A cysteine sat on a loop at one edge of the binding site. The target was a SufE family protein from an unclassified Hoeflea, possibly a single domain of it, and in this family a conserved cysteine carries sulfur for iron–sulfur cluster assembly.

The target sequence: MSKLQTIIDDFEYLDDWEDRYRYLIEIGKALPEMPKSEQIDENKVKGCASQVWLVAETKPGDPGDPVMIYRGDSDAHIVRGLVAIVLAATSGEKASAVENLDETALMSRLGLGEHLSTQRANGLRSMVMRIKAHAAAARAAA

The starting design, a 91-residue minibinder: SQKELLEKYVDRLEELVAEYEKKKGSGILDPYLEKLKEIAEANTESSAEEFRKTIQKLVKAAIEVGSYKWAVKFGDIAEEFAVAYKELLAQ

Backbone model:
């Protein structure tokens, strides 16, 4: 079972929003801390209200379609949970699959659309745009 | 102005902390509110960054006592402040 599917199943199992917020915070706590040396402007995602950093690497995959490996962090405790969800959906996936991610569908499946502030929803979209840009660049270089 | 923005968000957070303390009565969040007031009063070049960081400490305090609904409410205010501050700088 993928990390993403586990998160979806856990959200569906939880039946009130305080438990879902607790879960979001807990998966954010489990997100590995990014070294301070990587918390730099080059890695910073524009369009997020809080500070969010992403780094991308590739591993060999199918010809012209490398596997993407992402790491991310945030200085906002709740946003770390959103970073964890986005990484669960994208890290370890083929670059082509990352490019095709439907972030609106993802938010809908998790029931987050009515419970995210506008700023958090826009920030999540900005993270996905950055991640897709990395995937597109990796494919072009392959 | 930065001072007016800081005072606005101190008032918003004071209202939420008062609401929390009406239900809990612990006083555990009061030191963070007092620090936020001090930052707003000082109104220095670093005040906005200190304010943002202090709100995150308030969020963490709520998480540590298991008040996750309140942690989210404080976090929402932190994001509103960050957006409003970026808008102020762009003027």
């Amino acid at each position: 079972m993928s990390k993403l599917q586990t998160i979806i199943d856990d959200f569906e199992y939880l039946d009130d929003w305080e438990d879902r917020y607790r879960y979001l915070i807990e998966i954010g706590k489990a997100l590995p801390e990014m070294p301070k040396s990587e918390q730099i402007d080059e890695n910073k995602v524009k369009g997020c209200a809080s500070q969010v950093w992403l780094v991308a690497e590739t591993k060999p995959g199918d010809p012209g379609d490398p596997v993407m490996i992402y790491r991310g962090d945030s200085d906002a405790h709740i946003v770390r949970g959103l970073v964890a969800i986005v990484l669960a959906a994208t890290s370890g996936e083929k670059a082509s699959a990352v490019e095709n991610l439907d972030e609106t569908a993802l938010m809908s499946r998790l029931g987050l659309g009515e419970h995210l502030s506008t700023q958090r929803a826009n920030g999540l979209r900005s993270m996905v745009m950055r991640i897709k840009a990395h995937a597109a660049a990796a494919r072009a270089a392959a | 102005s930065q001072k007016e923005l800081l005072e606005k968000y101190v008032d918003r957070l004071e209202e939420l902390v008062a609401e929390y303390e009406k239900k809990k009565g612990s006083g555990i969040l009061d030191p963070y509110l007092e620090k936020l007031k001090e930052i707003a009063e000082a109104n220095t070049e670093s005040s906005a960054e200190e304010f943002r960081k202090t709100i995150q400490k308030l969020v963490k305090a709520a998480i540590e006592v298991g008040s996750y609904k309140w942690a989210v409410k404080f976090g929402d205010i932190a994001e509103e402040f960050a957006v409003a501050y970026k808008e102020l700088l762009a003027q």

All the structures and binding effects here came from computer prediction, not from experiments.

The binder approached with its third and fourth helices. Helix 3 faced the target's Asp75 and His77, while helix 4 ran from the target's Tyr21, Arg22 and Ile25 past Arg120 to the loop holding Cys48. Each trial altered the best design so far, which we call the template.

## Trial 1: position 71

A71E was predicted to be severely damaging. The binder's Ala71, in helix 4, had only grazed the target's Ile78, and with glutamate the complex could not be modelled confidently. A longer, charged side chain probably fitted poorly beside that hydrophobic residue. We kept the starting design.

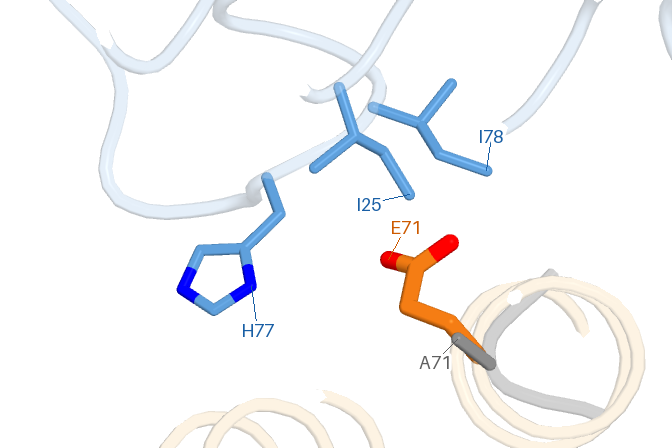
A71E near the target's Ile25, His77 and Ile78, with the old side chain gray, the new one orange and target residues blue. Throughout, dashed lines are the polar contacts of just the one model drawn; some don't hold up in repeat predictions, and the text doesn't count them.

## Trial 2: positions 68 and 86

Together, Y68R and K86R were predicted to destabilize the complex greatly, and both were dropped. In helix 4, Tyr68 had rested against the target's Arg22 and Ile25, and Lys86 had hydrogen-bonded to the target's Cys48 backbone. The variant had no reliable placement. Arginine at 68 may have been repelled by Arg22, though the pair could not be separated here.

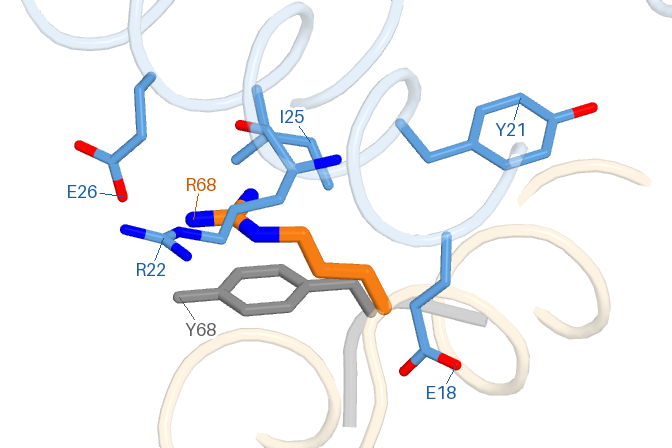
Y68R, laid onto the earlier design's pose, near the target's Glu18, Tyr21, Arg22, Ile25 and Glu26.

## Trial 3: position 12

R12K was predicted to be harmless, though no improvement, so the template stood. Neither side chain at this helix 1 position kept contact with the target. Elsewhere, the binder's Gly75 backbone gained a hydrogen bond to the target's Arg120, while the binder's Glu79 lost its polar links to Ser117 and Arg120.

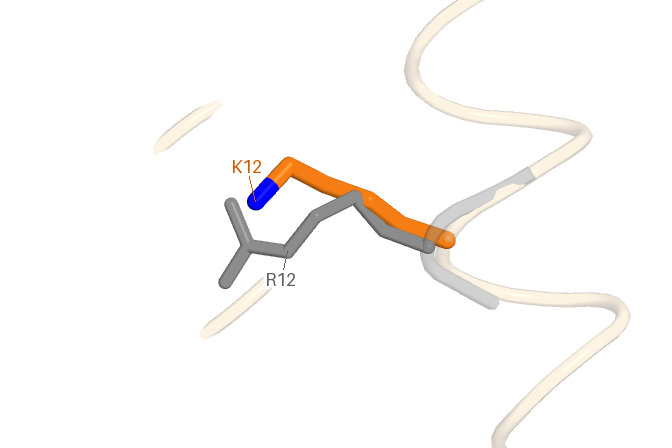
R12K, with no target residue close enough to draw.

## Trial 4: positions 36 and 86

The combination of L36A and K86R was predicted to improve binding, and it became the template. Position 36, in helix 2, had no lasting target contact either way. Arg86 hydrogen-bonded to the backbone of the target's Ala49 as well as Cys48, as its broad guanidinium group allows. The binder's Tyr68 gained a backbone hydrogen bond to the target's Glu18, while its Glu79 lost the same links as in trial 3.

Arg86 was the likelier contributor, but neither substitution was tested alone. Its presence here also cast suspicion on Y68R in trial 2.

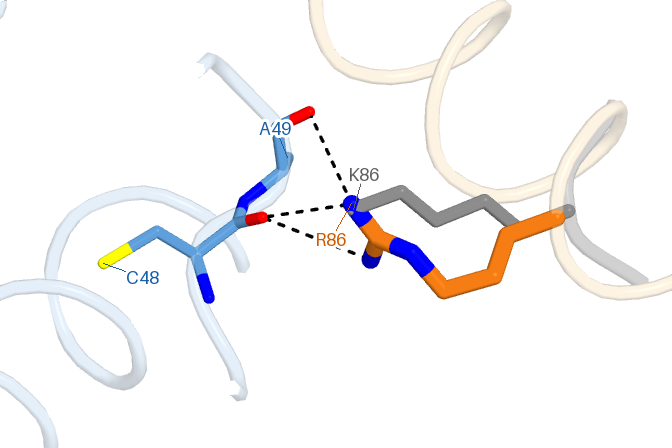
K86R beside the target's Cys48 and Ala49.

## Trial 5: position 80

E80Q was predicted to be tolerated, without a gain worth keeping. Glutamate and glutamine at this helix 4 position both just brushed the target's Gln119, so the charge seemed unimportant. The salt bridge from the binder's Glu79 to the target's Arg120 returned, with no evident benefit.

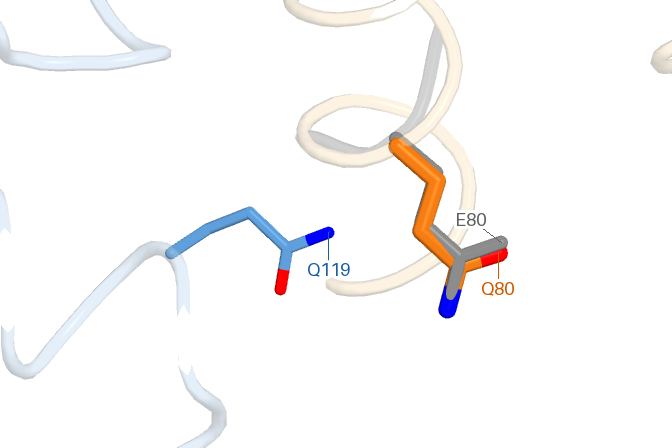
E80Q beside the target's Gln119.

## Trial 6: position 83

With V83I, predicted binding was essentially unchanged, and valine stayed. Both branched, hydrophobic side chains lay against the target's Ala49 from helix 4. The extra carbon apparently had room but found nothing new to grip.

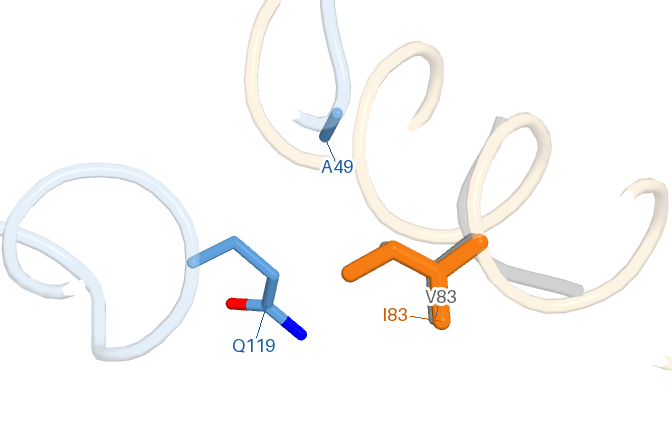
V83I near the target's Ala49 and Gln119.

## Trial 7: positions 56 and 68

Q56I with Y68E was predicted to impair binding severely, and we discarded the pair. Gln56, in helix 3, had touched the target's Ala76 and hydrogen-bonded to the His77 backbone. Tyr68 had covered the target's Glu18, Arg22 and Ile25. No trustworthy arrangement emerged for the variant. Losing either the polar amide or the broad ring could have been responsible.

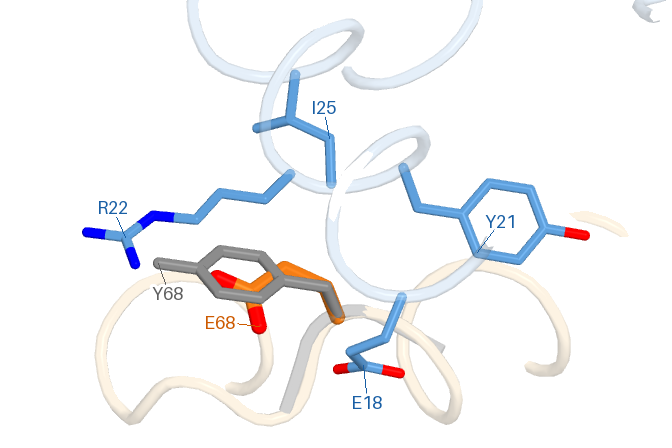
Y68E, laid onto the earlier design's pose, near the target's Glu18, Tyr21, Arg22 and Ile25.

## Trial 8: positions 68 and 82

Y68D and A82V were jointly predicted to be harmful and were not retained. Asp68 formed a salt bridge with the target's Arg22 and still touched Ile25, but lost Glu18. Val82, in helix 4, met the target's Ala49 as alanine had. The binder's Gln56 and Val59 also lost contacts with the target's His77.

Complementary charge seemed a poor replacement for an aromatic surface, although every change to Tyr68 had come with a second substitution.

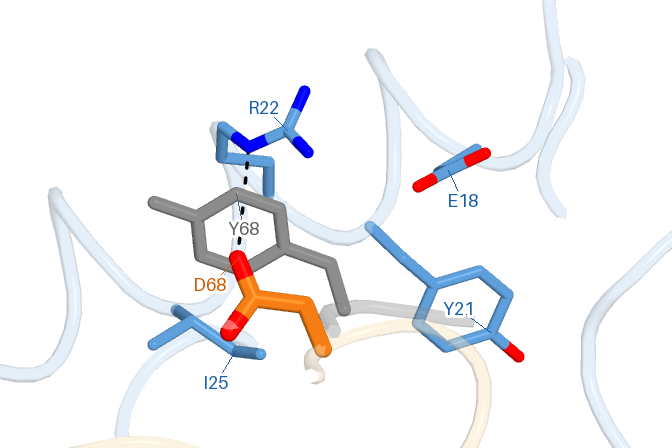
Y68D near the target's Glu18, Tyr21, Arg22 and Ile25.

## Trial 9: position 49

E49A was predicted to be neutral, leaving the template as it was. The binder's Glu49, in helix 3, had skimmed the target's Gln51, and alanine made no lasting contact. That marginal touch seemed dispensable.

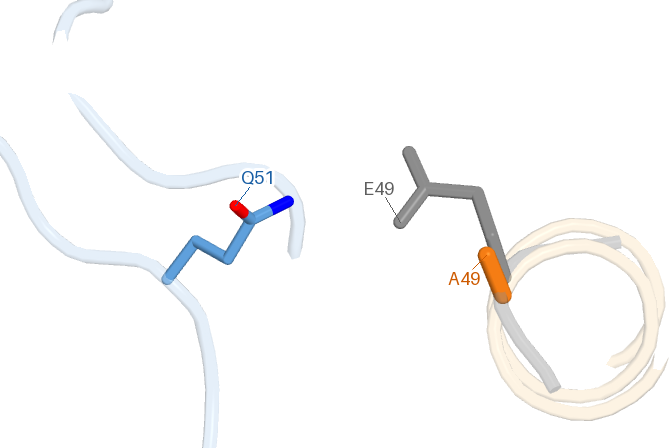
E49A near the target's Gln51.

## Trial 10: position 52

R52A was predicted to destabilize the complex. Arg52, in helix 3, had formed a salt bridge with the target's Asp75, which alanine had neither the reach nor the charge to replace. The binder's Lys69 also lost a backbone hydrogen bond to the target's Glu18. The missing charge pair was the most direct explanation, and arginine stayed.

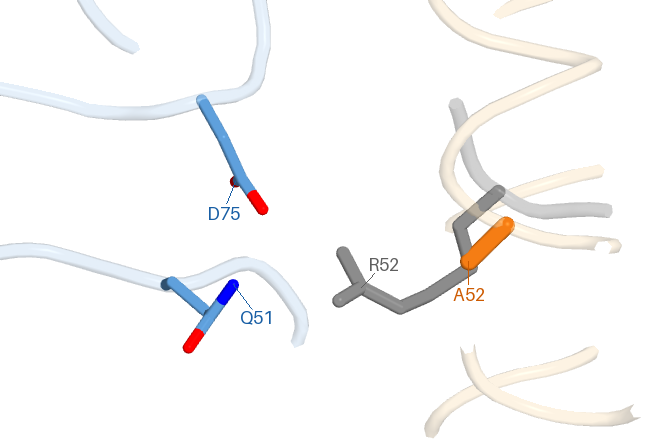
R52A near the target's Gln51 and Asp75.

## Trial 11: position 69

For K69R, the prediction was no real change, so it was not adopted. Like lysine, arginine at this helix 4 position leaned on the target's Tyr21 and kept the backbone hydrogen bond to Glu18. One long, positive side chain apparently served as well as another.

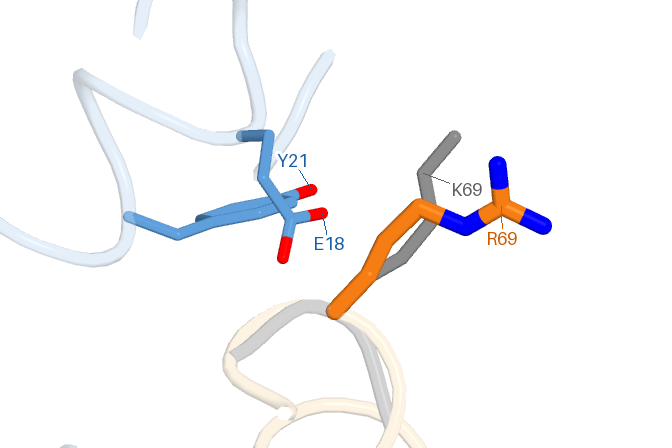
K69R beside the target's Glu18 and Tyr21.

## Trial 12: positions 76 and 82

D76E and A82D, both in helix 4, were together predicted to be damaging and were set aside. Glu76 preserved aspartate's salt bridge with the target's Arg120 and added contact with Ser117. Asp82 only grazed the target's Ala49 and Ser50, where alanine had nestled against Ala49. A charge at this small nonpolar contact was the more plausible cause, but it was not isolated.

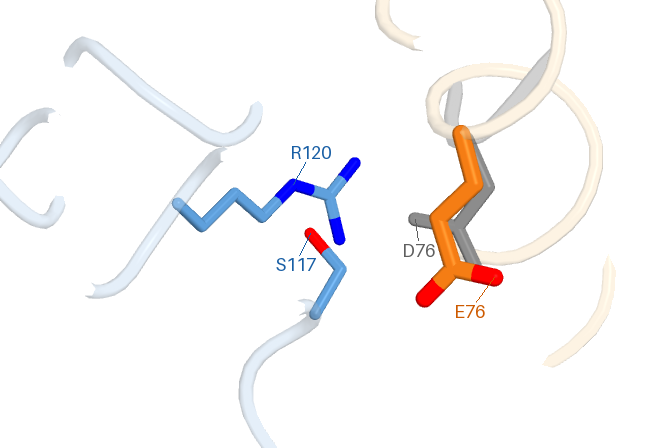
D76E beside the target's Ser117 and Arg120.

## Trial 13: position 72

V72A was predicted to impair binding, so valine remained. Alanine at this helix 4 position still reached the target's Tyr21, but presumably covered less of the ring. Farther along, the binder's Arg86 lost its hydrogen bond to the target's Ala49 backbone.

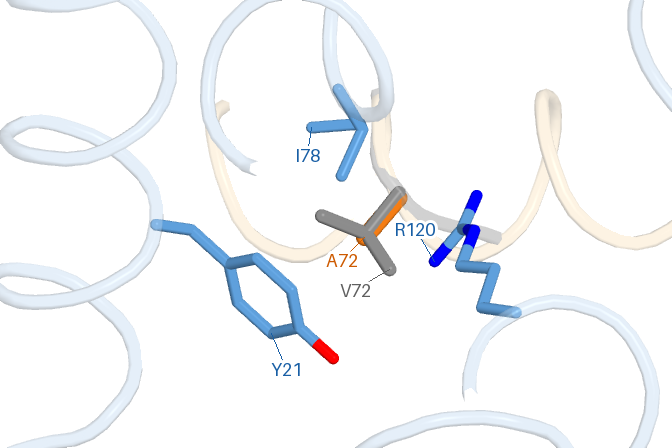
V72A near the target's Tyr21, Ile78 and Arg120.

## Trial 14: position 79

E79I was predicted to be very harmful and was rejected. In the template, this helix 4 glutamate touched the target's Ala49 and hydrogen-bonded to both the backbone and side chain of Ser50. Isoleucine lay against the target's Ala49, Gln119 and Arg120, but its side chain could form no hydrogen bonds. The binder's Gln56 also lost its bond to the target's His77 backbone. Nonpolar contact apparently could not compensate in such polar surroundings.

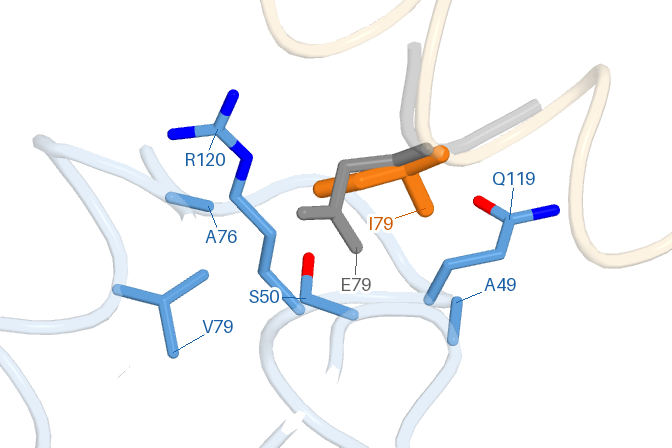
E79I among the target's Ala49, Ser50, Gln119 and Arg120.

## Trial 15: position 49

E49V was predicted to be tolerated, and the template did not change. Like alanine before it, valine gave up the faint contact with the target's Gln51, suggesting again that this position lay outside the working interface.

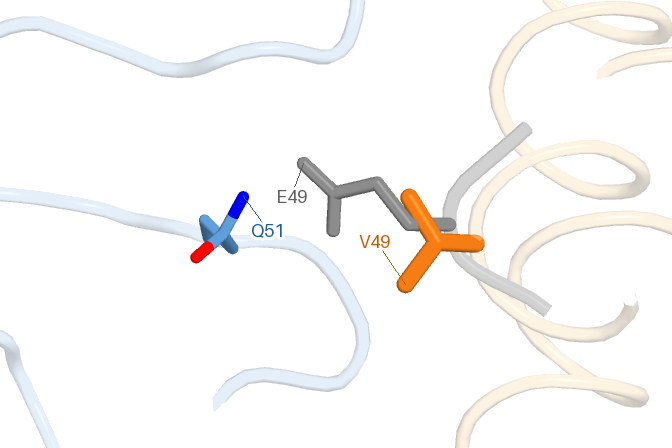
E49V near the target's Gln51.

## Trial 16: position 69

K69T was predicted to be highly advantageous, and we carried it forward. Threonine retained lysine's contact with the target's Tyr21 and its backbone hydrogen bond to Glu18, and added a side-chain hydrogen bond to Glu18. A short side chain probably held its hydroxyl in place for that bond, whereas flexible lysine and arginine had formed no salt bridge despite their charge.

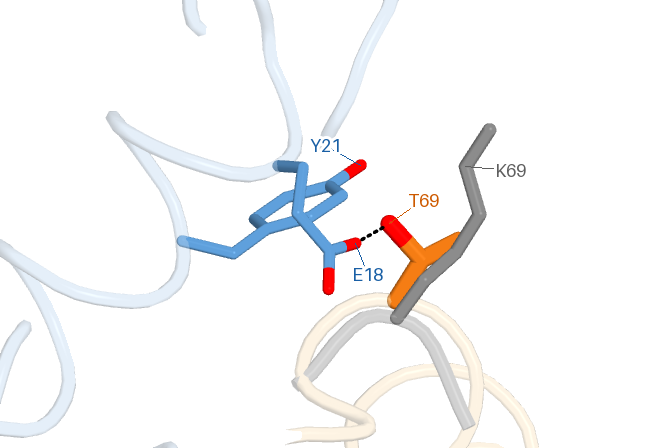
K69T beside the target's Glu18 and Tyr21.

## Trial 17: position 60

K60H was predicted to be harmful, and lysine stayed. Both residues touched the target's His77 from helix 3, so the local contacts did not explain the result. At a distance, the binder's Tyr68 lost contact with the target's Tyr21, and its Arg86 lost the bond to the Ala49 backbone.

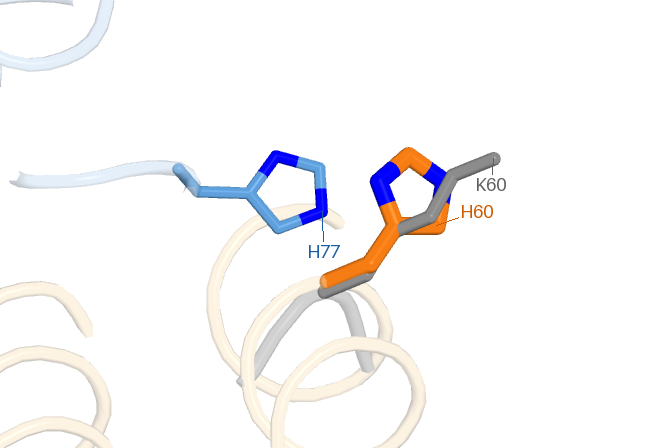
K60H beside the target's His77.

## Trial 18: position 75

G75E was predicted to stabilize the complex and entered the template. The binder's Gly75, in helix 4, had scarcely reached the target's Arg120. Glutamate formed a salt bridge with it, fitted against the target's Ala76 and Ile78, and hydrogen-bonded to the backbone of His77, Ile78 and Val79. Those residues began a target helix, whose exposed amide groups would be expected to welcome a carboxylate.

The binder's Gln56 gained a hydrogen bond to the His77 side chain, and its Glu79 regained the Arg120 salt bridge, while its Lys60 and Ala82 lost their contacts.

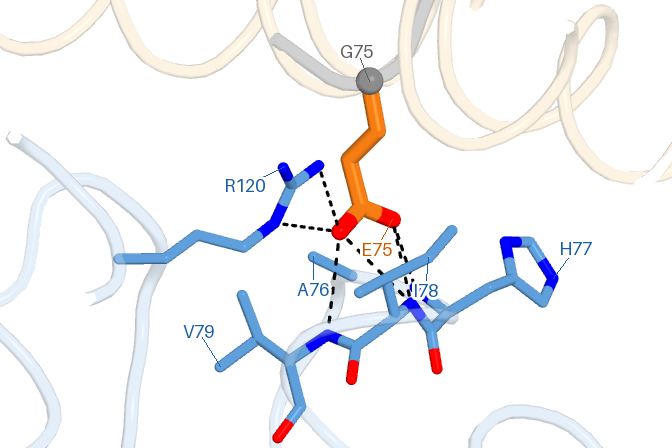
G75E among the target's Ala76, His77, Ile78, Val79 and Arg120.

## Trial 19: positions 59 and 86

V59M with R86I was predicted to be severely damaging, and neither was kept. Methionine in helix 3 touched the target's His77 as valine had. Ile86, however, lost arginine's whole hold on the target's Cys48 and Ala49, and the binder's Glu75 lost its bond to the target's Val79 backbone. Releasing the cysteine loop was the likelier cause, though methionine could have contributed.

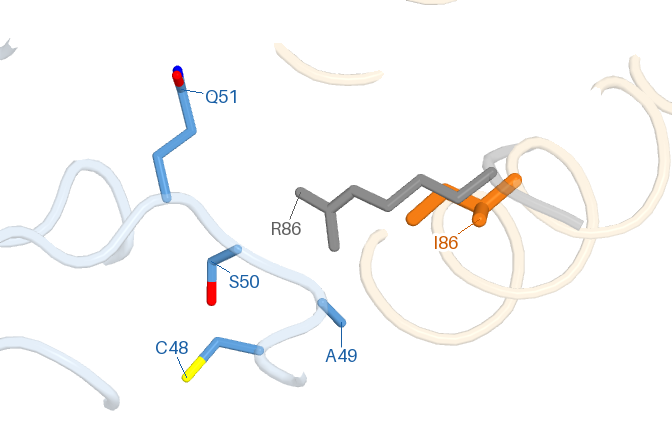
R86I near the target's Cys48, Ala49, Ser50 and Gln51.

## What the target wanted

The best design came from trial 18 and carried L36A, K69T, G75E and K86R. It was predicted to bind far better than the starting design, with a confidently modelled interface.

Its sequence: SQKELLEKYVDRLEELVAEYEKKKGSGILDPYLEKAKEIAEANTESSAEEFRKTIQKLVKAAIEVGSYTWAVKFEDIAEEFAVAYRELLAQ

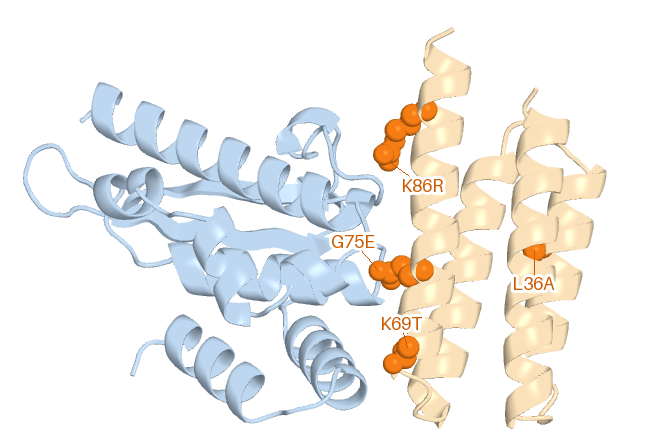
The final complex, with the target pale blue, the binder pale orange and side chains that differ from the start as orange spheres.

Along binder helix 4, the predictions favored a short hydroxyl side chain, Thr69, for the target's Glu18, with Tyr68 and Val72 covering the patch around the target's Tyr21 and Ile25. They favored acidic residues at binder positions 75, 76 and 79 around the target's Arg120, with Glu75 also capping a target helix and Glu79 holding Ser50. At the target's cysteine loop, they favored valine or isoleucine at 83 and a long hydrogen-bond donor such as Arg86.

On helix 3, the favored arrangement paired Arg52 with the target's Asp75 and set Gln56, Val59 and Ile63 around the target's His77. Binder positions 12, 49 and 80 accepted the changes tried.

The predictions argued against glutamate at 71, histidine at 60, alanine at 52 or 72, and a hydrophobic replacement for Glu79. Less certainly, because these came in pairs, they also disfavored charge at 68 or 82 and hydrophobic residues at 56 or 86.